Engineer: The target is an HNH domain endonuclease from Druskaviridae.

Target sequence: MGYERRDYGETWQEKREEALERDNYECRICGKGQSIVEPLHVHHVVKVKKFDDPDNAHTRDNLITLCKTHHRLVETGRIECPDPEAIDEVDVDDVLDY

Starting binder sequence: GRFRRVMKRNLEKIKKNVKKGPQEYIFNLVVKKENGEIVFRMRLSSTVSSKKEAEKSVKKDIKLIIKSLREVKKKYPGDSLTLFIPFTDLPLN

Analyst: All structures and binding effects here are predictions rather than measurements, and they may be mistaken.

Engineer: If L81K goes into the binder, is the complex more or less stable?

Analyst: Much less stable, by prediction, so the starting binder remains the working design. Its Leu81, in the third strand, pairs backbone to backbone with the target's Val92 and rests against that side chain. With lysine, no reliable bound arrangement emerges. A charge probably sits badly in this greasy spot.

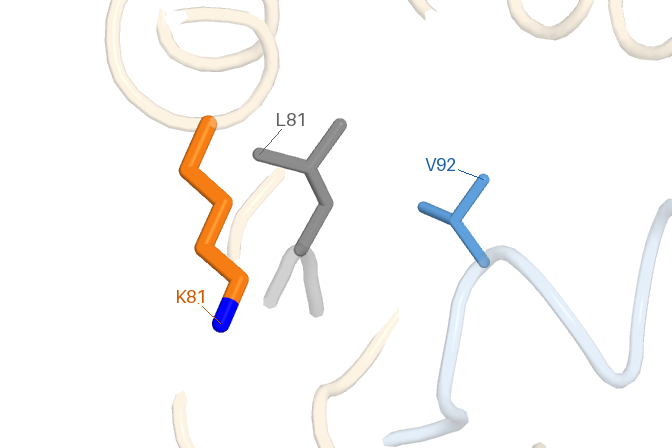
L81K laid onto the earlier pose beside target Val92, with the old side chain gray, the new one orange and target residues blue. These views use one predicted model apiece and draw its polar contacts as dashes; the text follows the consensus of the predictions, so the two can differ.

Engineer: In which direction do R2M, F3L and K73R together push binding?

Analyst: Nowhere much in the prediction, and they are not kept. In the binder's first helix, Met2 still touches target Val90 but lacks arginine's hydrogen bonds to Glu89 and Asp94. Leu3 retains only target Val95, where phenylalanine also reaches Val90, Asp94 and Tyr98. Binder Arg73 preserves lysine's salt bridge to Asp93. Other packing on the target's Tyr98 disappears too, so the contacts don't explain the even result.

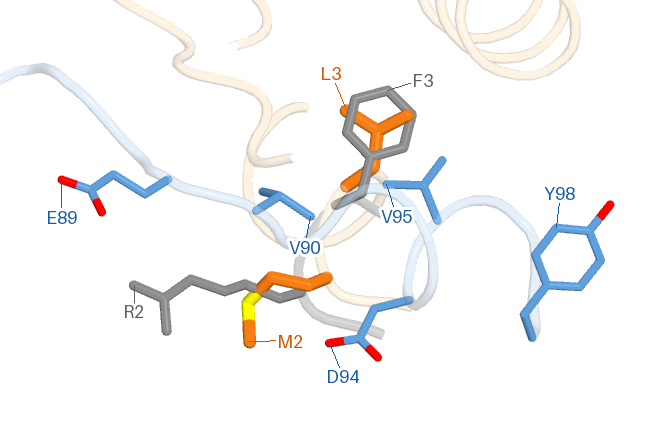
F3L and R2M near target Glu89, Val90, Asp94, Val95 and Tyr98.

Engineer: Does binding rise after R4V, R9Y and L81Y?

Analyst: No, predicted binding falls sharply, with no dependable pose. In the working design, Arg4 lies against target Tyr98, Arg9 forms a salt bridge with Asp88, and Leu81 covers Val92. Tyrosine cannot supply the charge at position 9 and may be too bulky at 81, but the effects can't be separated.

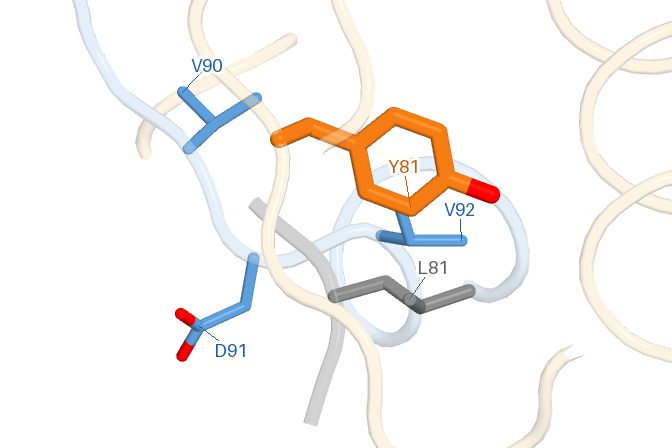
L81Y laid onto the earlier pose, with target Val90, Asp91 and Val92.

Engineer: Does a design with R43S, T82L and T88R outperform the working design?

Analyst: No, it is predicted to underperform. The binder's Arg43, in the second strand, donates a hydrogen bond to the backbone of target Cys30, which short serine doesn't reach. Leu82 only grazes target Glu89, where threonine packs. Arg88 touches the target's Arg28 and Ile29 but loses threonine's hydrogen bond to the Arg28 backbone. The missing bonds plausibly contribute.

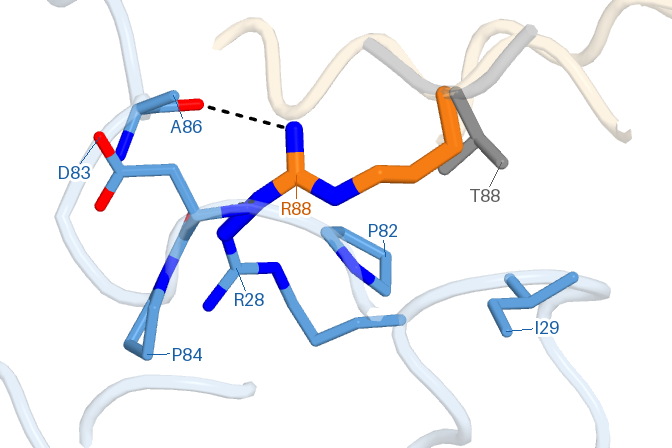
T88R among target Arg28, Ile29, Pro82 and Ala86.

Engineer: With K32Y, R43V and L90V, is the complex more or less stable?

Analyst: Less stable, as modelled. Binder Tyr32 hydrogen-bonds to target Glu89 in place of lysine's partner, Asn24, and the binder's Val30 and Ile38 leave Asn24 as well. Valine at 43 loses the bond to target Cys30, and valine at 90 gives up a faint touch on Ile29. The hold on this target loop seems to loosen.

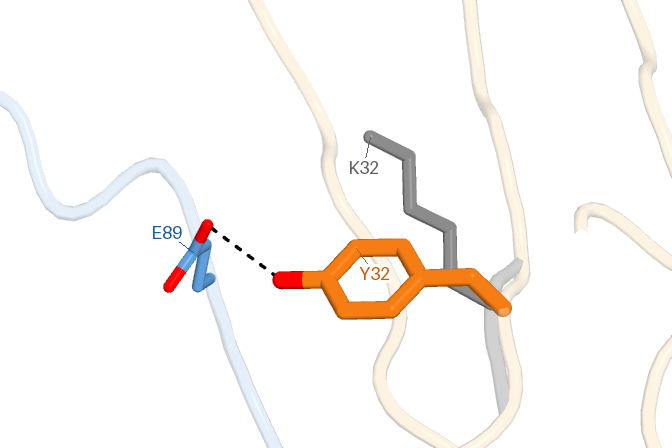
K32Y and target Glu89, with the old binder laid onto the new pose.

Engineer: Which way do T82L, L83F and F84V move binding?

Analyst: Steeply downward in the prediction, and no convincing complex forms. All three lie in the binder strand that pairs with the target's strand. Leu83 makes backbone bonds with target Val90 and packs against it, while Thr82 and Phe84 lie on Glu89, with Phe84 also covering Ile87. Reshaping consecutive side chains may spoil that close fit.

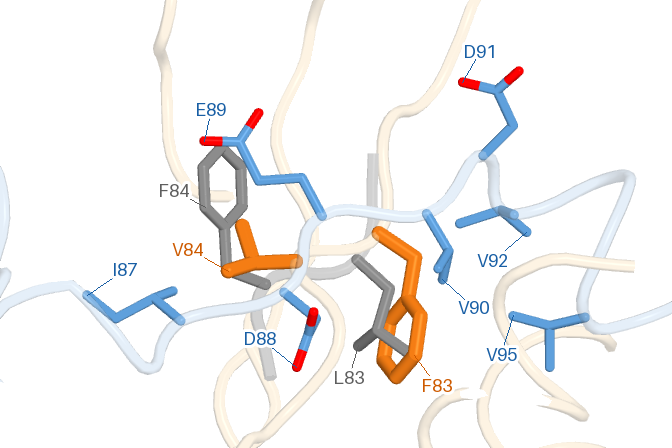
L83F and F84V laid onto the earlier pose, along target Ile87 to Val92 and Val95.

Engineer: Does binding rise with R4Q, I65F and F84M?

Analyst: No, it is computed to fall. Binder Gln4 still meets target Tyr98, but Met84 keeps only Glu89, dropping the ring's contact with Ile87. In the second helix, Phe65 loses isoleucine's light touch on target Val95, and binder Leu69 comes off Val92. Thinner hydrophobic packing is a plausible cause.

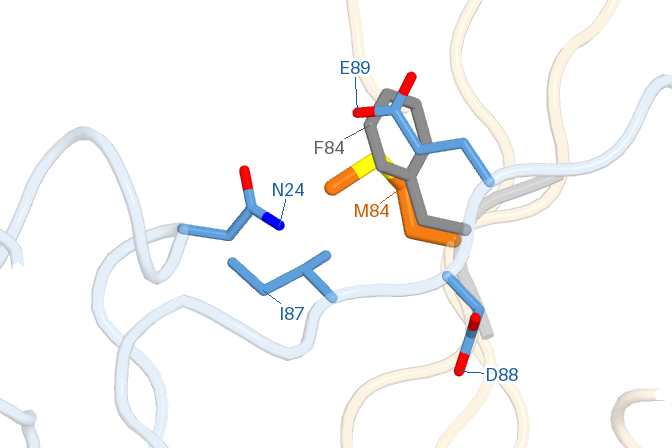
F84M with target Asn24, Ile87, Asp88 and Glu89.

Engineer: Does the design carrying F3Y, I26V and L83R beat the working design?

Analyst: No, it is predicted to do far worse, without a trustworthy pose. Binder Ile26 only brushes target Ile29 to begin with. Phe3 and Leu83, however, both lie against target Val90, so the changes bring a hydroxyl and a charge to a nonpolar patch. Either could be costly.

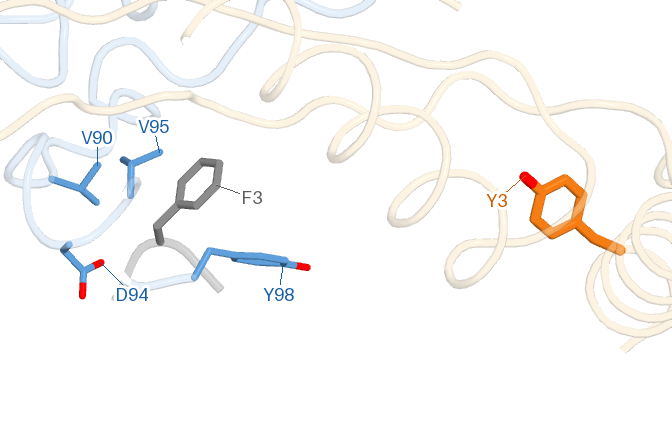
F3Y laid onto the earlier pose, near target Val90, Asp94, Val95 and Tyr98.

Engineer: Would F3H, L83V and T88E make the complex more or less stable?

Analyst: Far less stable, the prediction says, and the binder finds no clear placement. Histidine is more polar than Phe3, and valine is shorter than Leu83, so both may cover target Val90 less well. Glutamate adds a charge where binder Thr88 bonds to the target's Arg28 backbone and touches Ile29. No one change can be singled out.

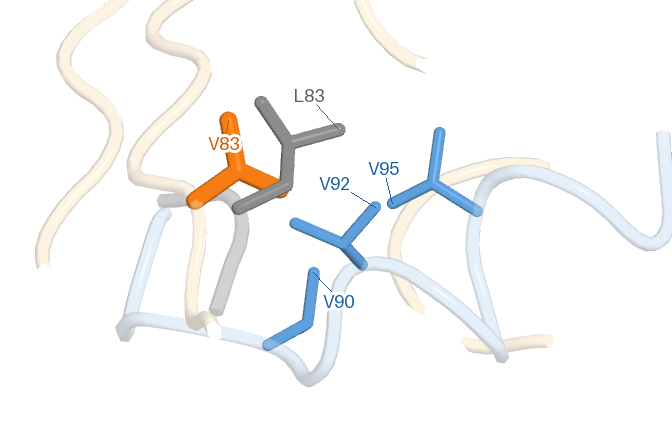
L83V with target Val90, Val92 and Val95.

Engineer: In which direction do I26K, V31P and I62M push binding?

Analyst: Strongly downward, as computed, leaving no credible pose. In the binder's first strand, Ile26 and Val31 only skim target Ile29 and Val92, while Ile62 in the second helix packs against Tyr98. Proline lacks a backbone NH and often disrupts sheets, so the damage may be to the binder's own fold.

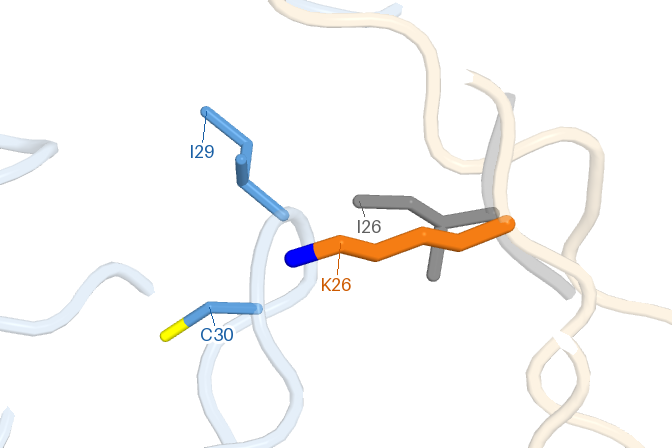
I26K laid onto the earlier pose, beside target Ile29 and Cys30.

Engineer: Does binding rise after I38V alone?

Analyst: No, predicted binding stays about flat, and the change is not adopted. Ile38, in a binder loop, leans on target Asn24, and valine, one carbon smaller, hardly reaches it. That bit of packing appears to matter little.

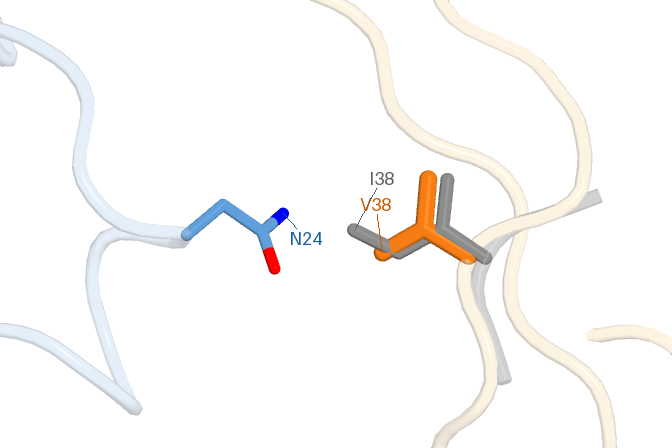
I38V next to target Asn24.

Engineer: Do F3Q, R41K and R70K give a design that outperforms the working one?

Analyst: No, it underperforms in the prediction. Binder Lys41 preserves arginine's salt bridge to target Glu26, and Lys70 settles more firmly on Leu96. But polar Gln3 merely grazes target Val95 and Tyr98, and binder Arg2 loses its bonds to Glu89 and Asp94. A weaker grip by the first helix is a likely explanation.

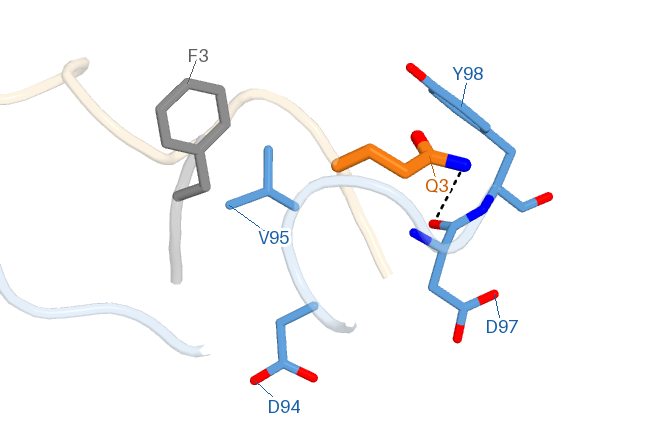
F3Q near target Asp94, Val95, Asp97 and Tyr98, with the old binder laid onto the new pose.

Engineer: If F3W, I26L and I85K go in, is the complex more or less stable?

Analyst: Much less stable, as modelled, with no well-defined pose. Binder Ile85 pairs with the backbone of target Asp88 and packs on Asp88 and Val90. Lysine might seem to suit the aspartate, but it also brings charge near the valine. Tryptophan may crowd Phe3's site, and Leu26 alters a marginal contact with target Ile29. The cause remains unresolved.

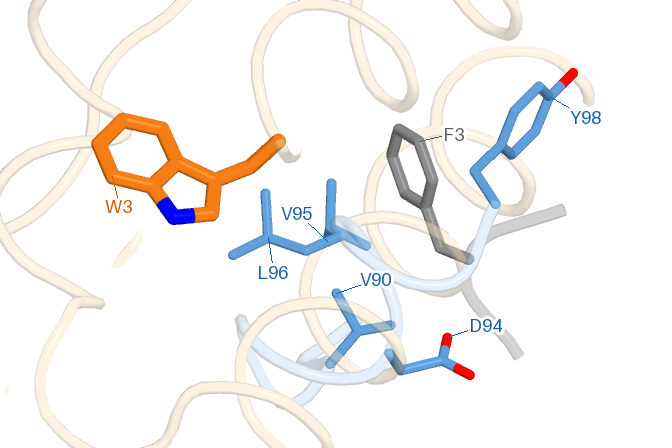
F3W laid onto the earlier pose, among target Val90, Asp94, Val95, Leu96 and Tyr98.

Engineer: Which way does R4W alone push binding?

Analyst: Downward, by prediction. Binder Arg4 lies against target Tyr98, whereas tryptophan finds no lasting partner. Binder residues 2 and 3 also lose their backbone bonds to target Asp94, and Phe3 leaves Tyr98. The large, rigid ring seems to unseat the start of the helix.

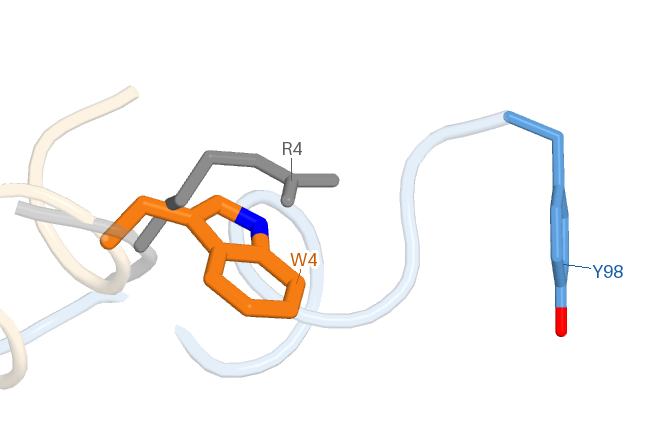
R4W beside target Tyr98.

Engineer: Does binding rise after R2L, N28L and S45A?

Analyst: Yes, predicted binding rises, and this becomes the working design. In the binder's first strand, Asn28 only skims the target loop from Cys27 to Gly31, whereas Leu28 packs against Arg28, Cys30 and Gly31. Binder Leu2 gives up the bond to target Glu89 but keeps Val90 and the backbone bond to Asp94. Position 45 has no steady contact either way. The added nonpolar packing could explain the gain, though no design isolates it.

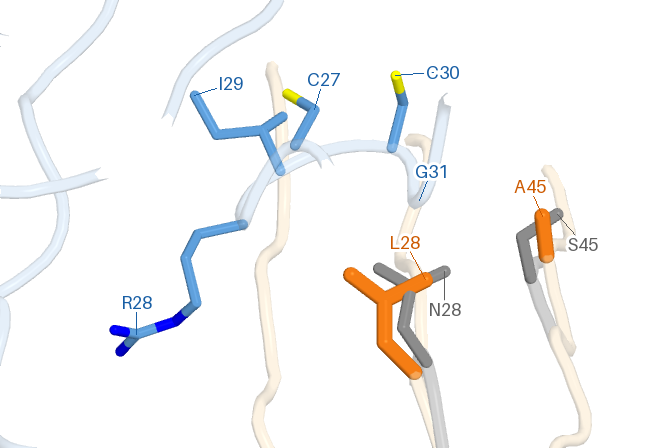
N28L and S45A, with target Cys27 through Gly31.

Engineer: Does adding P86A outperform this new working design?

Analyst: Yes, by a wide predicted margin, so it is carried forward too. Binder Pro86, in the third strand, packs on target Ile87, while alanine only brushes the target's Arg28 and Ala86. Binder Leu90 also leaves target Ile29. These contacts don't account for the gain. Removing proline restores a backbone NH and may let the strand take a better shape.

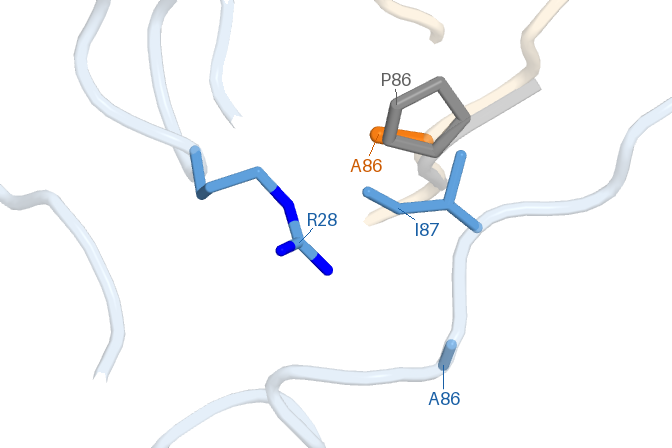
P86A with target Arg28, Ala86 and Ile87.

Engineer: With F3V, R43F and L90T on top, is the complex more or less stable?

Analyst: Far less stable, as computed. Binder Val3 holds target Val95 but loses Tyr98 and Asp94. Phe43 touches target Cys30 but cannot make arginine's hydrogen bond, and Thr90 drops leucine's packing on Ile79. Binder Leu2, Arg4 and Leu28 shed contacts as well, and new ones around binder positions 86 to 88 apparently don't compensate.

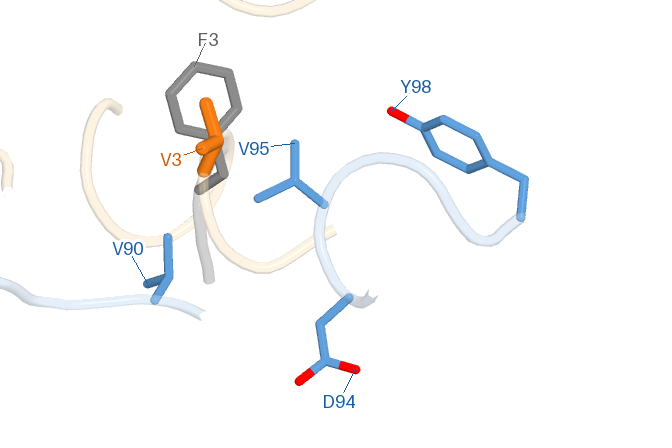
F3V near target Val90, Asp94, Val95 and Tyr98.

Engineer: In which direction does L2I push binding?

Analyst: Neither way to speak of in the prediction, so Leu2 stays. Isoleucine makes the same contact with target Val90 and the same backbone bond to Asp94. Either nonpolar shape seems to fit.

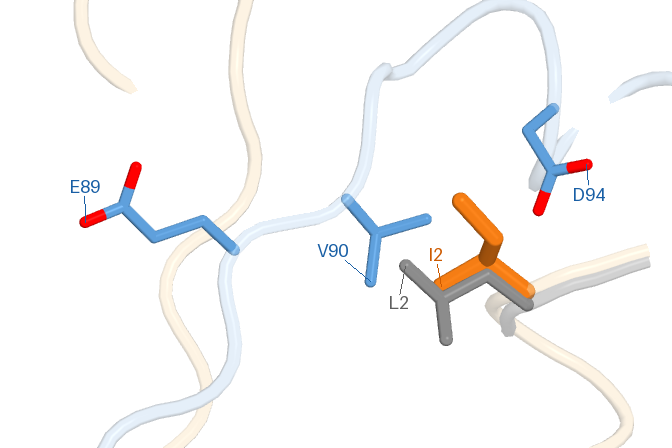
L2I with target Glu89, Val90 and Asp94.

Engineer: Which design is best overall?

Analyst: The one carrying R2L, N28L, S45A and P86A. It is predicted to bind far better than the start, with a confidently modelled interface.

Final sequence: GLFRRVMKRNLEKIKKNVKKGPQEYIFLLVVKKENGEIVFRMRLASTVSSKKEAEKSVKKDIKLIIKSLREVKKKYPGDSLTLFIAFTDLPLN

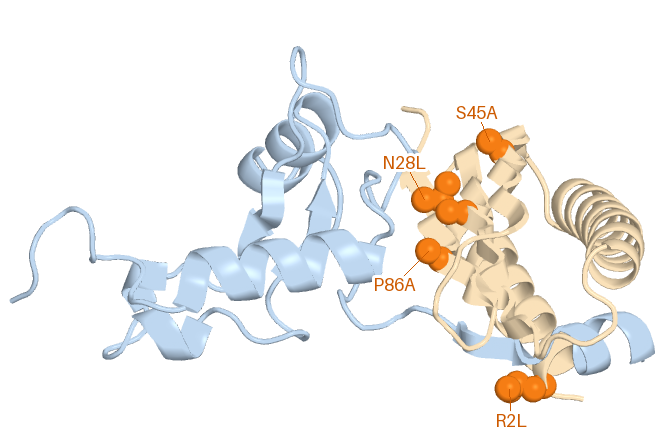
The final complex, with the target pale blue, the binder pale orange and side chains that differ from the start as orange spheres.

Engineer: What does this target want from a binder?

Analyst: The predictions favor a strand whose positions 81, 83 and 85 pair with the backbone of target Val92, Val90 and Asp88. The best design has leucine or isoleucine there, Phe84 over target Ile87, and alanine rather than proline at 86.

They also favor nonpolar cover for the target's Val90, Val92, Val95 and Tyr98, supplied by leucine or isoleucine at binder position 2, Phe3, Ile62, Ile66 and Leu69, with Arg4 alongside Tyr98. Positive side chains at binder positions 9, 41 and 73 meet target Asp88, Glu26 and Asp93. On the target loop around Cys30, the preferred design offers Leu28 for packing and Arg43 for a backbone hydrogen bond.

The clearest things to avoid are lysine at 81 and tryptophan at 4, each predicted to weaken binding on its own. Charges at 83 or 85, polar residues at 3, proline at 31 and replacing Arg43 also look unfavorable, though that evidence comes only from combined changes.